User: The target is a DUF4280 domain-containing protein from Clostridium.

Target sequence: MIGSAAYVVRGARMVCNKGTEITRINLPASHGSYSKGNPIMIESDNVVGPNISEFGICSGACPSNGSNEKTKRCQIRILNKWLNAKEDTLIDGGAALTTASILICAYGGVIRFITDGQE

Starting binder: RIIVALRPGFDARASLERIAARLGVPDPERFVAVLERLLREAARAGPDLPPGFRRIERNTFEVDLARVPALQ

Here is the predicted structure of the unmutated complex.
Amino acid sequence: MIGSAAYVVRGARMVCNKGTEITRINLPASHGSYSKGNPIMIESDNVVGPNISEFGICSGACPSNGSNEKTKRCQIRILNKWLNAKEDTLIDGGAALTTASILICAYGGVIRFITDGQE
Amino acid sequence: RIIVALRPGFDARASLERIAARLGVPDPERFVAVLERLLREAARAGPDLPPGFRRIERNTFEVDLARVPALQ
């Protein structure tokens, strides 16, 4: 049995399975609903910059930047909304994110939450 | 179900309109009006929430729409 997932709020920590650094999901403008003082995230919060930060050095297929450096910086390319969002629970017209939600990077990374942000 | 809040500076009516559109409800204006009213009741009620409502935070509610009589 898989345990129940918790709602994810701004500040939840994320990892990419091809990356070297932990990042936090961000939300500049709240969707209106909060848990423990932080706004709850939804499936459309997949925008590099406003929501998603780079995960350090990429061991996936990110392109080289044209310098002679031997390590590739994360160059996140997101093609889809968050997967496995809670489709039966709408916030502002989008499905809420949970700790079971994942995001796919075109360069081979799978982004997942390691906290819900609600400590 | 839905999660909705009443907060200063947040347009709860516009949010409920987007939810109504996503759900394809038959009467969006009534949907929004009913939920707006119930949210105001829930926001000022302590432990006595309307049927189908659960408080996540002081001003934020999870609403099981199937258990809200006024929407049936």
């Amino acid at each position: 049995m898989i345990g129940s997932a918790a709602y994810v709020v701004r500040g939840a920590r994320m990892v990419c399975n091809k990356g070297t650094e932990i990042t936090r999901i961000n939300l500049p403008a709240s969707h209106g609903s909060y848990s423990k003082g932080n706004p709850i995230m939804i499936e459309s919060d997949n925008v590099v910059g406003p929501n998603i930060s780079e995960f350090g050095i990429c061991s996936g297929a990110c392109p080289s930047n044209g310098s002679n450096e031997k390590t590739k910086r994360c160059q996140i390319r997101i093609l889809n909304k968050w997967l496995n969002a809670k489709e039966d629970t709408l916030i502002d017209g989008g499905a809420a994110l949970t700790t079971a939600s994942i995001l796919i990077c075109a360069y081979g990374g799978v982004i997942r939450f390691i906290t819900d942000g609600q400590e | 179900r839905i999660i909705v809040a009443l907060r200063p500076g947040f347009d709860a009516r516009a949010s409920l309109e987007r939810i109504a559109a996503r759900l394809g409800v038959p009467d969006p204006e009534r949907f929004v009006a009913v939920l707006e009213r119930l949210l105001r009741e829930a926001a000022r009620a302590g432990p006595d929430l309307p049927p189908g409502f659960r408080r996540i935070e002081r001003n934020t509610f999870e609403v099981d729409l199937a258990r809200v009589p006024a929407l049936q």

All structures and binding effects here are computed, not measured.

The starting binder has no reliable pose, so its strand residues Ile3 and Ile56 have no defined contacts. Does I3L/I56L enhance predicted binding?

Reply: No, predicted binding is about the same, so the parent sequence stays. Leu3 rests against the target's Tyr7, Thr89 and Ile91, with backbone hydrogen bonds to Ser33 and Leu90, while Leu56 only grazes the surface. These contacts bring no clear advantage.

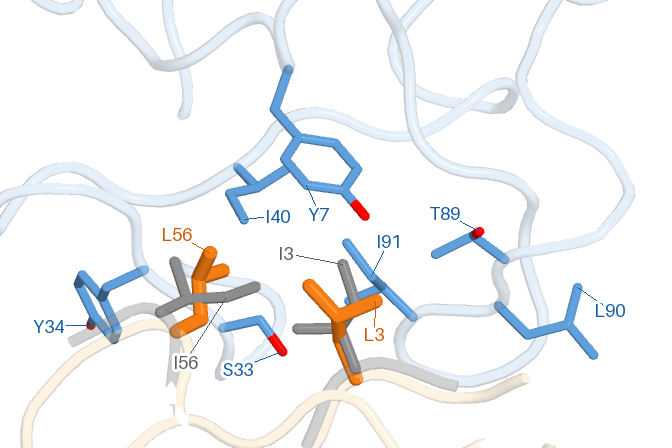
I3L/I56L near target Tyr7, Tyr34 and Ile91, with old side chains gray, new ones orange and target residues blue. Throughout, dashed lines are the polar contacts of just the one model drawn; the description keeps to bonds found in a majority of the models.

User: Loop residue Arg58 also lacks defined contacts. Is I3L/R58P worth synthesizing for tighter binding?

Reply: Likely yes: predicted binding improves, and this becomes the parent sequence. Leu3 again meets the target's Ser33 and Thr89 through Ile91. Pro58 makes no lasting contact. It may stiffen its loop, though it is not tested alone.

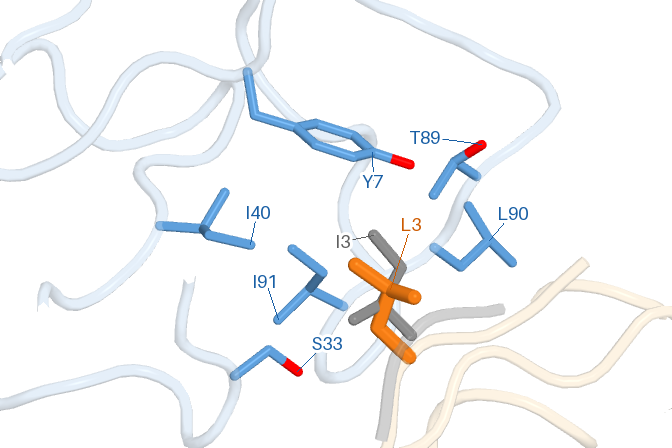
I3L near target Ser33, Thr89, Leu90 and Ile91.

User: The binder's loop Arg7 lies against target Tyr34, and its first-helix Phe10 against Gly32. Can I order R7N/F10K without worrying about losing binding?

Reply: No, predicted binding drops sharply, so neither mutation is kept. No reliable pose remains. Asparagine may be too short to cover the tyrosine ring, but either mutation could be responsible.

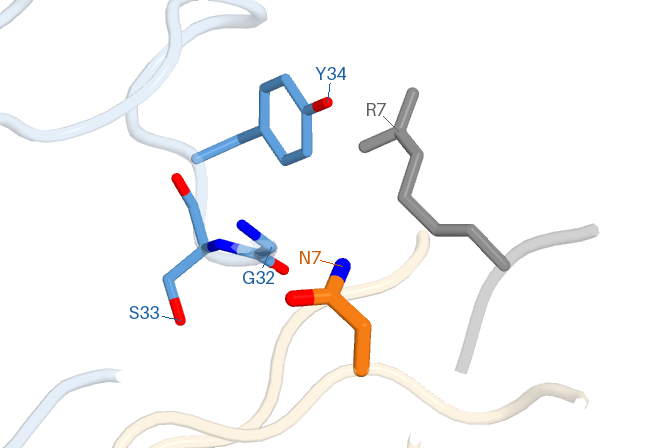
R7N overlaid on the parent's pose, near target Gly32, Ser33 and Tyr34.

User: Helix residue Arg22 forms salt bridges with target Glu43 and Glu87, touches Leu90 and hydrogen-bonds to Gly93's backbone. Strand residue Glu57 lies along target Tyr34 to Lys36, bonding to the Lys36 and Gly37 backbone. What would you expect R22T/E57I to do to binding?

Reply: Probably weaken it greatly, so the parent sequence stands. The mutant has no dependable pose. Threonine lacks arginine's charge and reach, and isoleucine's side chain cannot hydrogen-bond, so two polar anchors are presumably lost together.

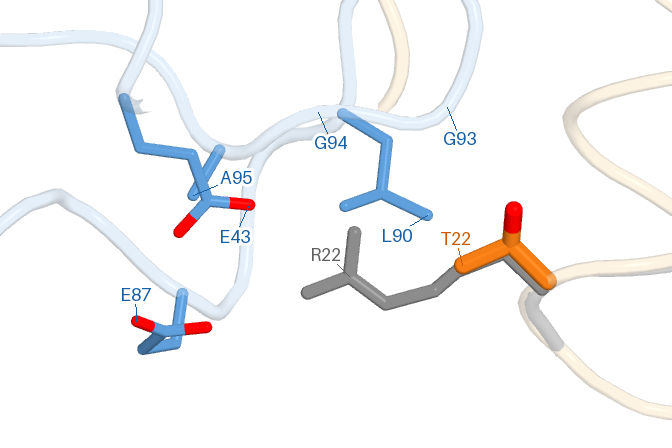
R22T overlaid on the parent's pose, near target Glu43, Glu87 and Gly93.

User: Thr60, on the binder's third strand, only brushes target Ser33 and Tyr34. Say we engineer in T60L. Gain, loss, or no real change?

Reply: A large predicted loss, and it is dropped. This mutation alone leaves the pose uncertain, which such light contacts hardly explain. Leucine may be too bulky here, or the site may need threonine's hydroxyl or its preference for strands.

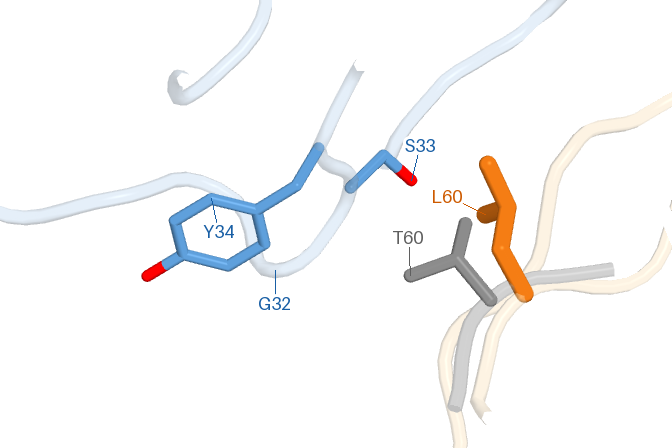
T60L near target Gly32, Ser33 and Tyr34.

User: In the binder, Ile2 grazes target Leu90, Arg7 covers Tyr34, and helix residue Ile19 touches Asp92. Would I2L/R7L/I19K help or hurt?

Reply: Hurt, badly, in the prediction, so none is kept. No convincing pose emerges. Lysine might seem suited to the target's Asp92, but its length could crowd that loop. Losing the binder's Arg7 is another possible cause.

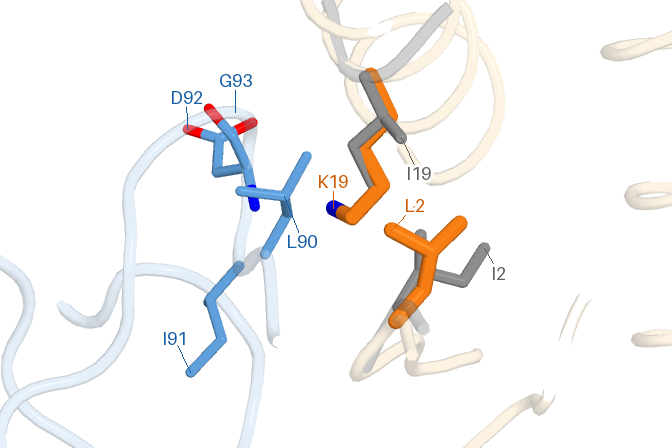
I19K and I2L overlaid on the parent's pose, near target Leu90 through Gly93.

User: The binder's Phe10 touches target Gly32, and its Glu57 bonds to the Lys36 and Gly37 backbone. Does F10N/E57L enhance binding?

Reply: No, predicted binding falls steeply, and the parent sequence stays. The pose is again unresolved. Like isoleucine, leucine at 57 offers no hydrogen-bond acceptor, a plausible cause, although F10N may contribute.

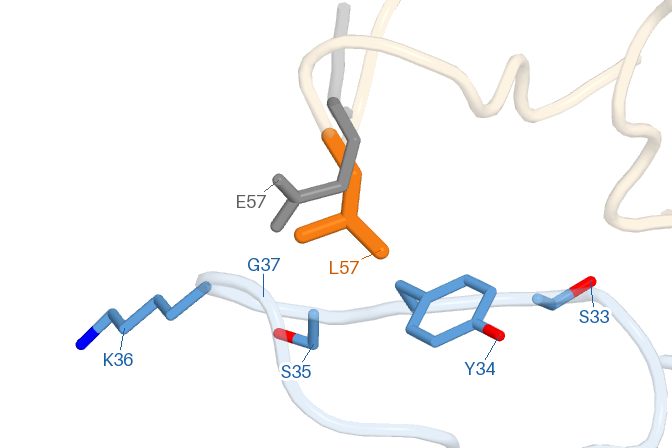
E57L overlaid on the parent's pose, near target Tyr34 through Gly37.

User: The binder's Arg1 bonds backbone to backbone with target Asp88 and Leu90, but sits near positive Lys86. On the helix, Arg18 pairs with target Asp92, and Arg22 with Glu43 and Glu87. Is R1E/R18K/R22F worth synthesizing?

Reply: No, it probably binds far worse, and is set aside. It has no reliable pose. Phenylalanine cannot replace Arg22's salt bridges, which may outweigh any relief of repulsion at position 1. Lysine at 18 keeps the charge, but its effect is not separable.

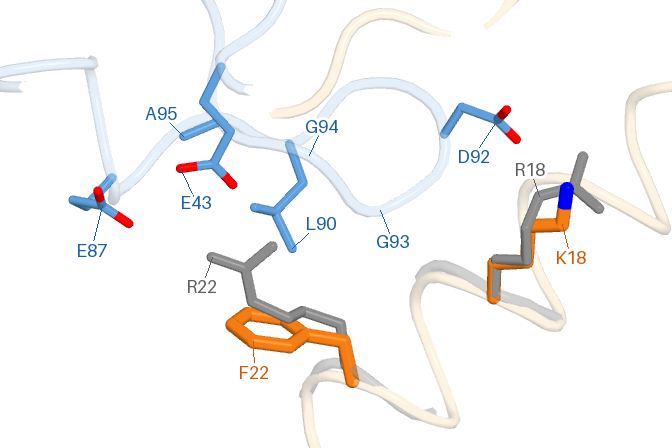
R22F and R18K overlaid on the parent's pose, near target Glu43, Glu87 and Asp92.

User: The binder's Glu57 runs along target Tyr34 to Lys36, bonding to the Lys36 and Gly37 backbone. Can I order E57D without losing binding?

Reply: Yes, predicted binding improves, making this the parent sequence. Asp57 keeps both hydrogen bonds and the Tyr34 contact, though the binder's Leu3 loses touch with target Thr89. The shorter side chain probably holds the same carboxylate in place with less flexibility to give up.

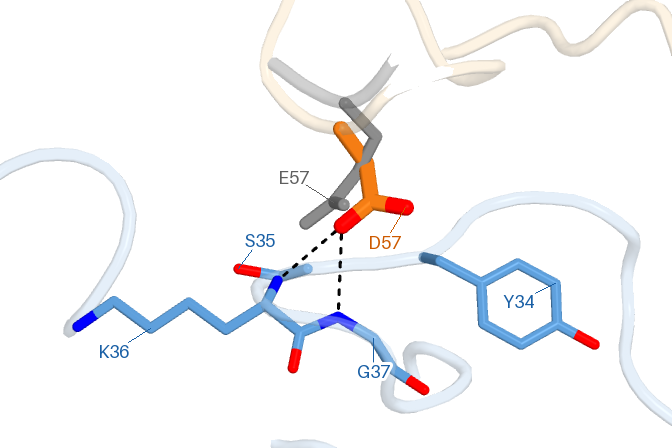
E57D near target Tyr34, Ser35, Lys36 and Gly37.

User: The binder's Leu6, on the first strand, has no persistent contact, and its Ile19 touches target Asp92. What would you expect from L6E/I19T?

Reply: Probably much stronger binding, and both mutations carry forward. Thr19 rests on the target's Leu90 and hydrogen-bonds to Gly93's backbone. The binder's Ala5 and Arg22 gain contacts with target Gly32 and Gly93, respectively. Glu6 has no stable contact, so the small hydroxyl-bearing threonine is the likelier cause, though it is not isolated.

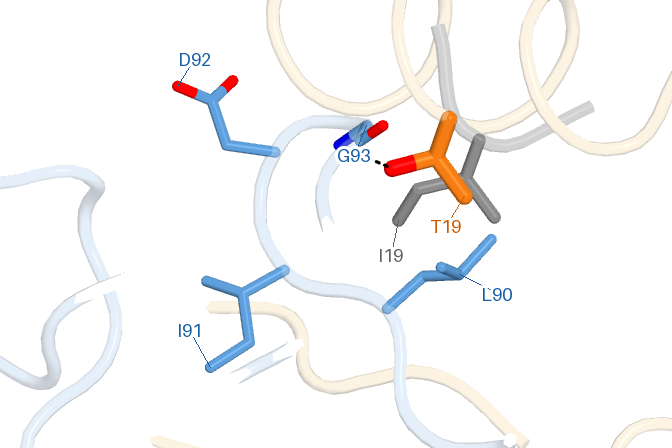
I19T near target Leu90, Ile91, Asp92 and Gly93.

User: Glu41, on the binder's second helix, makes no lasting contact, and Ile56 grazes target Tyr34. With E41I/I56L, gain, loss, or no real change?

Reply: No real change is predicted, so the parent sequence stays. Leu56 reaches the target's Tyr7, while Ile41 stays off the interface. Both positions seem peripheral.

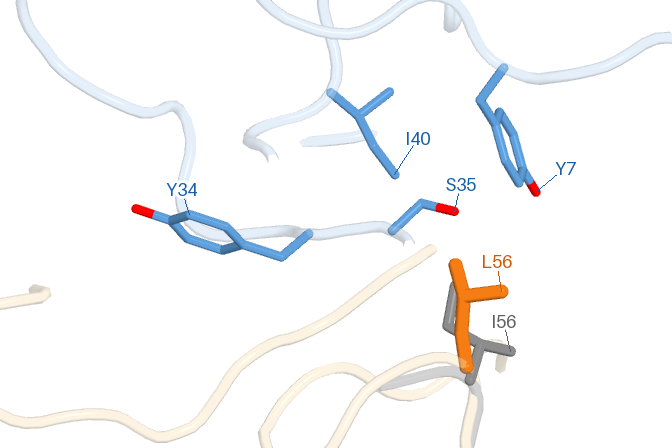
I56L near target Tyr7, Tyr34, Ser35 and Ile40.

User: The binder's Thr19 bonds to target Gly93, Ile56 skims Tyr34, and Asp57 bonds to Lys36 and Gly37. Would T19N/I56K/D57L help or hurt?

Reply: Hurt, by a large predicted margin, and it is discarded. No trustworthy pose remains. Leucine again removes the carboxylate at 57, and asparagine may not reproduce threonine's fit. Lysine at 56 could also contribute.

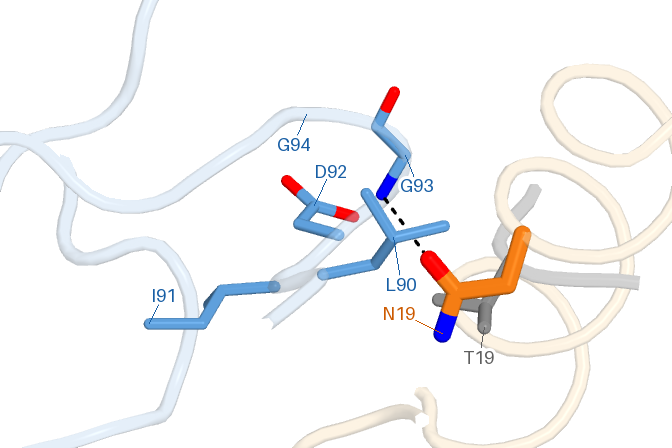
T19N near target Leu90 through Gly94.

User: The binder's Leu3 contacts target Tyr7, Ser33 and Ile91 and pairs with Leu90's backbone. On the helix, Phe10 touches target His31 and Gly32, and Ser15 hydrogen-bonds to Asp92. Does L3I/F10R/S15R enhance binding?

Reply: Yes, predicted binding improves, giving a new parent sequence. Arg15 bonds to the target's His31 backbone and lies against His31, Gly32 and Asp92. It may take over from Phe10, since Arg10 makes no steady contact. The first strand also appears to slide: Ile3 only brushes target Leu90, while the binder's Ile2 pairs with Asp88 and Leu90, and Arg1 leaves Asp88 and the repulsive Lys86. No single mutation can be credited.

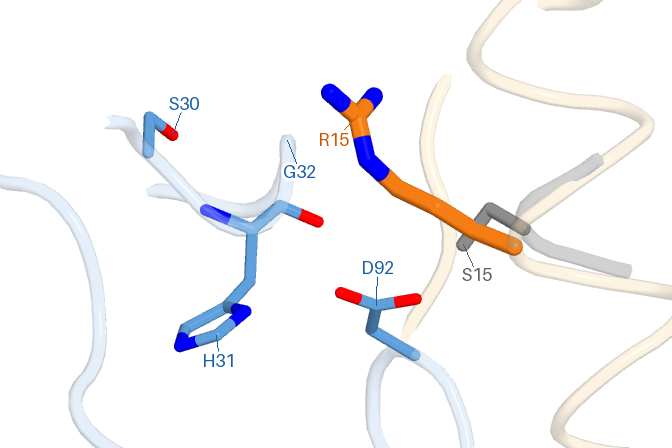
S15R near target Ser30, His31, Gly32 and Asp92.

User: Now the binder's Ile3 skims target Leu90, and Arg15 spans His31, Gly32 and Asp92. Is I3N/R15Q worth synthesizing?

Reply: No, it probably binds much worse, so the parent sequence stands. Gln15 keeps the bond to target His31 and touches Asp92, but loses the packing on His31 and Gly32. Asn3 bonds to target Tyr7, Ser33 and Leu90 and meets Thr89 and Ile91, while the binder's Ile2 and Val4 lose their bonds to Leu90. The strand seems to slip back, placing a polar side chain against hydrophobic Ile91. That, or losing a positive charge near Asp92, could explain the drop.

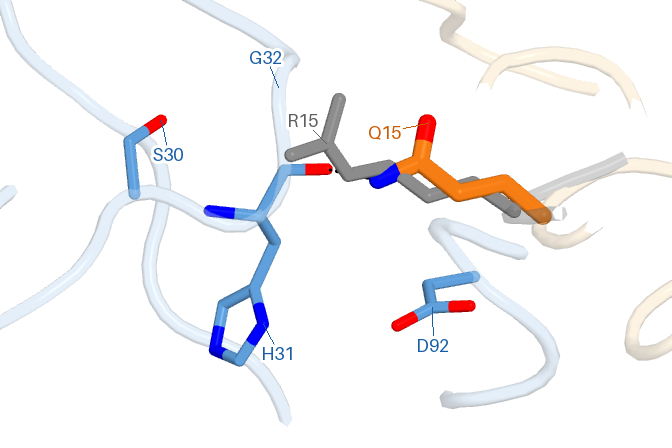
R15Q near target Ser30, His31, Gly32 and Asp92.

User: The binder's Glu6 now touches target Gly32, and Ile56 brushes Tyr7, Tyr34 to Lys36, and Ile40. Can I order E6G/I56V without losing binding?

Reply: Yes, predicted binding holds steady, though the parent sequence stays. Gly6 skims target Gly32 and Ser33, Val56 and Asp57 touch Ser35, and Ala5 gains a backbone bond to Ser33. Neither replaced side chain appears essential.

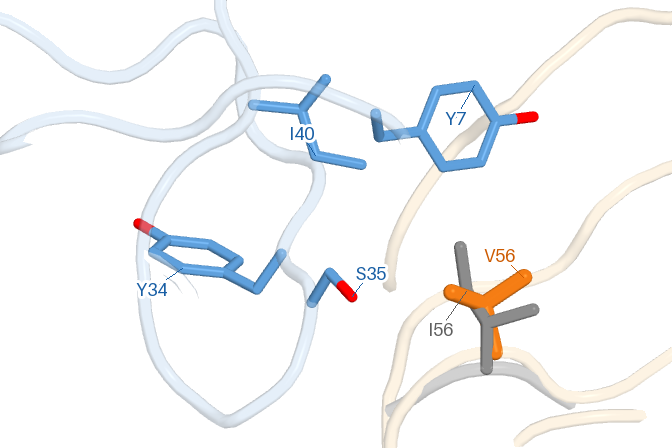
I56V near target Tyr7, Tyr34, Ser35 and Ile40.

User: On the binder's helix, Arg18 forms a salt bridge with target Asp92, and Leu23 rests on Leu90. Ile56 makes only glancing contacts around Tyr34. What would you expect from R18I/L23I/I56L?

Reply: Probably much weaker binding, so none is kept. The pose becomes uncertain. Since I56L appears in two neutral mutants, the helix mutations are likelier causes: R18I removes a salt bridge, and beta-branched isoleucine suits helices less well than the residues it replaces.

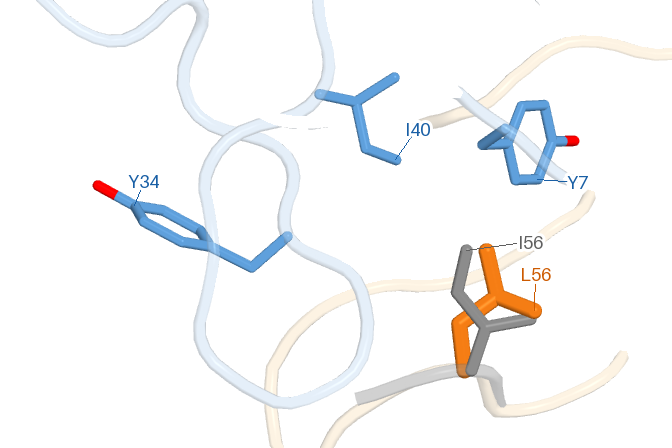
I56L overlaid on the parent's pose, near target Tyr7, Tyr34 and Ile40.

User: The binder's Ile2 pairs with the backbone of target Asp88 and Leu90 and touches Thr89, while Glu6 touches Gly32. With I2V/E6D, gain, loss, or no real change?

Reply: No real change is predicted, and the parent sequence stays. Val2 keeps those contacts and also touches the target's own Ile2, while Asp6 still meets Gly32. Backbone pairing probably tolerates the shorter side chain.

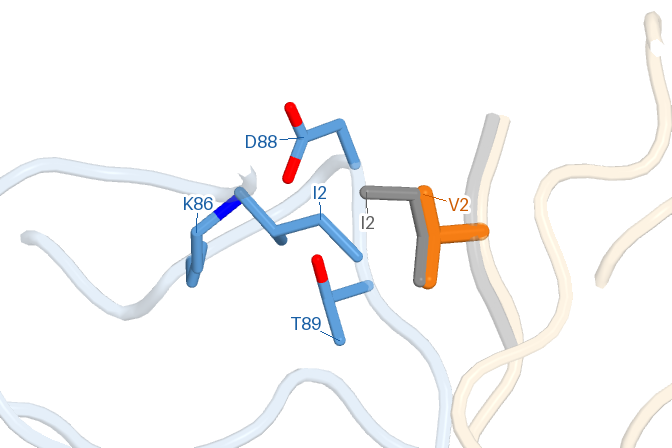
I2V near the target's Ile2, Lys86, Asp88 and Thr89.

User: Which design is best overall?

Reply: The one carrying L6E/F10R/S15R/I19T/E57D/R58P, with position 3 back to isoleucine. It has a confidently modelled interface and is predicted to bind far better than the start.

Final binder: RIIVAERPGRDARARLERTAARLGVPDPERFVAVLERLLREAARAGPDLPPGFRRIDPNTFEVDLARVPALQ

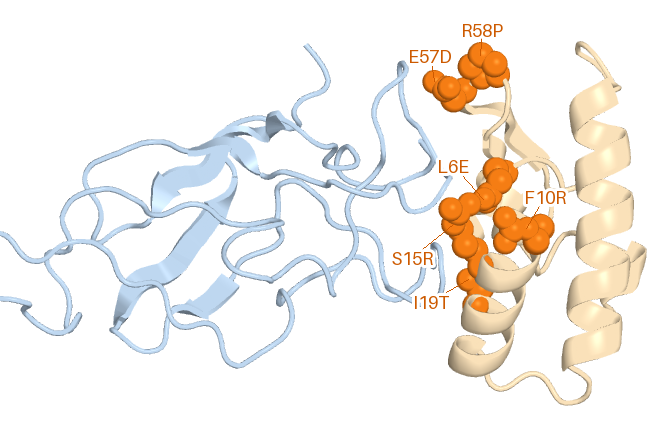
The final complex, with the target pale blue, the binder pale orange and side chains that differ from the start as orange spheres.

User: What does this target want from a binder?

Reply: The predictions favor a strand that pairs with the target's Asp88 to Leu90 backbone, using beta-branched hydrophobic residues at binder positions 2 and 4, with Val4 against target Ile91.

On the helix, they favor arginines facing the acidic surface: Arg15 between target His31 and Asp92, Arg18 at Asp92, and Arg22 at Glu43 and Glu87. The binder's small, polar Thr19 bonds to the Asp92 and Gly93 backbone and joins Leu23 against Leu90.

Around target Tyr34, they favor a short carboxylate at binder position 57 for the Lys36 and Gly37 backbone, and threonine at 60, which bonds to Tyr34's backbone. The binder's Glu62 adds a hydrogen bond to target Tyr7. Binder positions 6 and 41 look tolerant, as does 56 among aliphatic residues.

The clearest mutation to avoid is T60L. Hydrophobic residues at 57, asparagine at 3, lysine or asparagine at 19, and replacing Arg7, Arg15, Arg18 or Arg22 also look unfavorable, though that evidence comes only from combined mutations.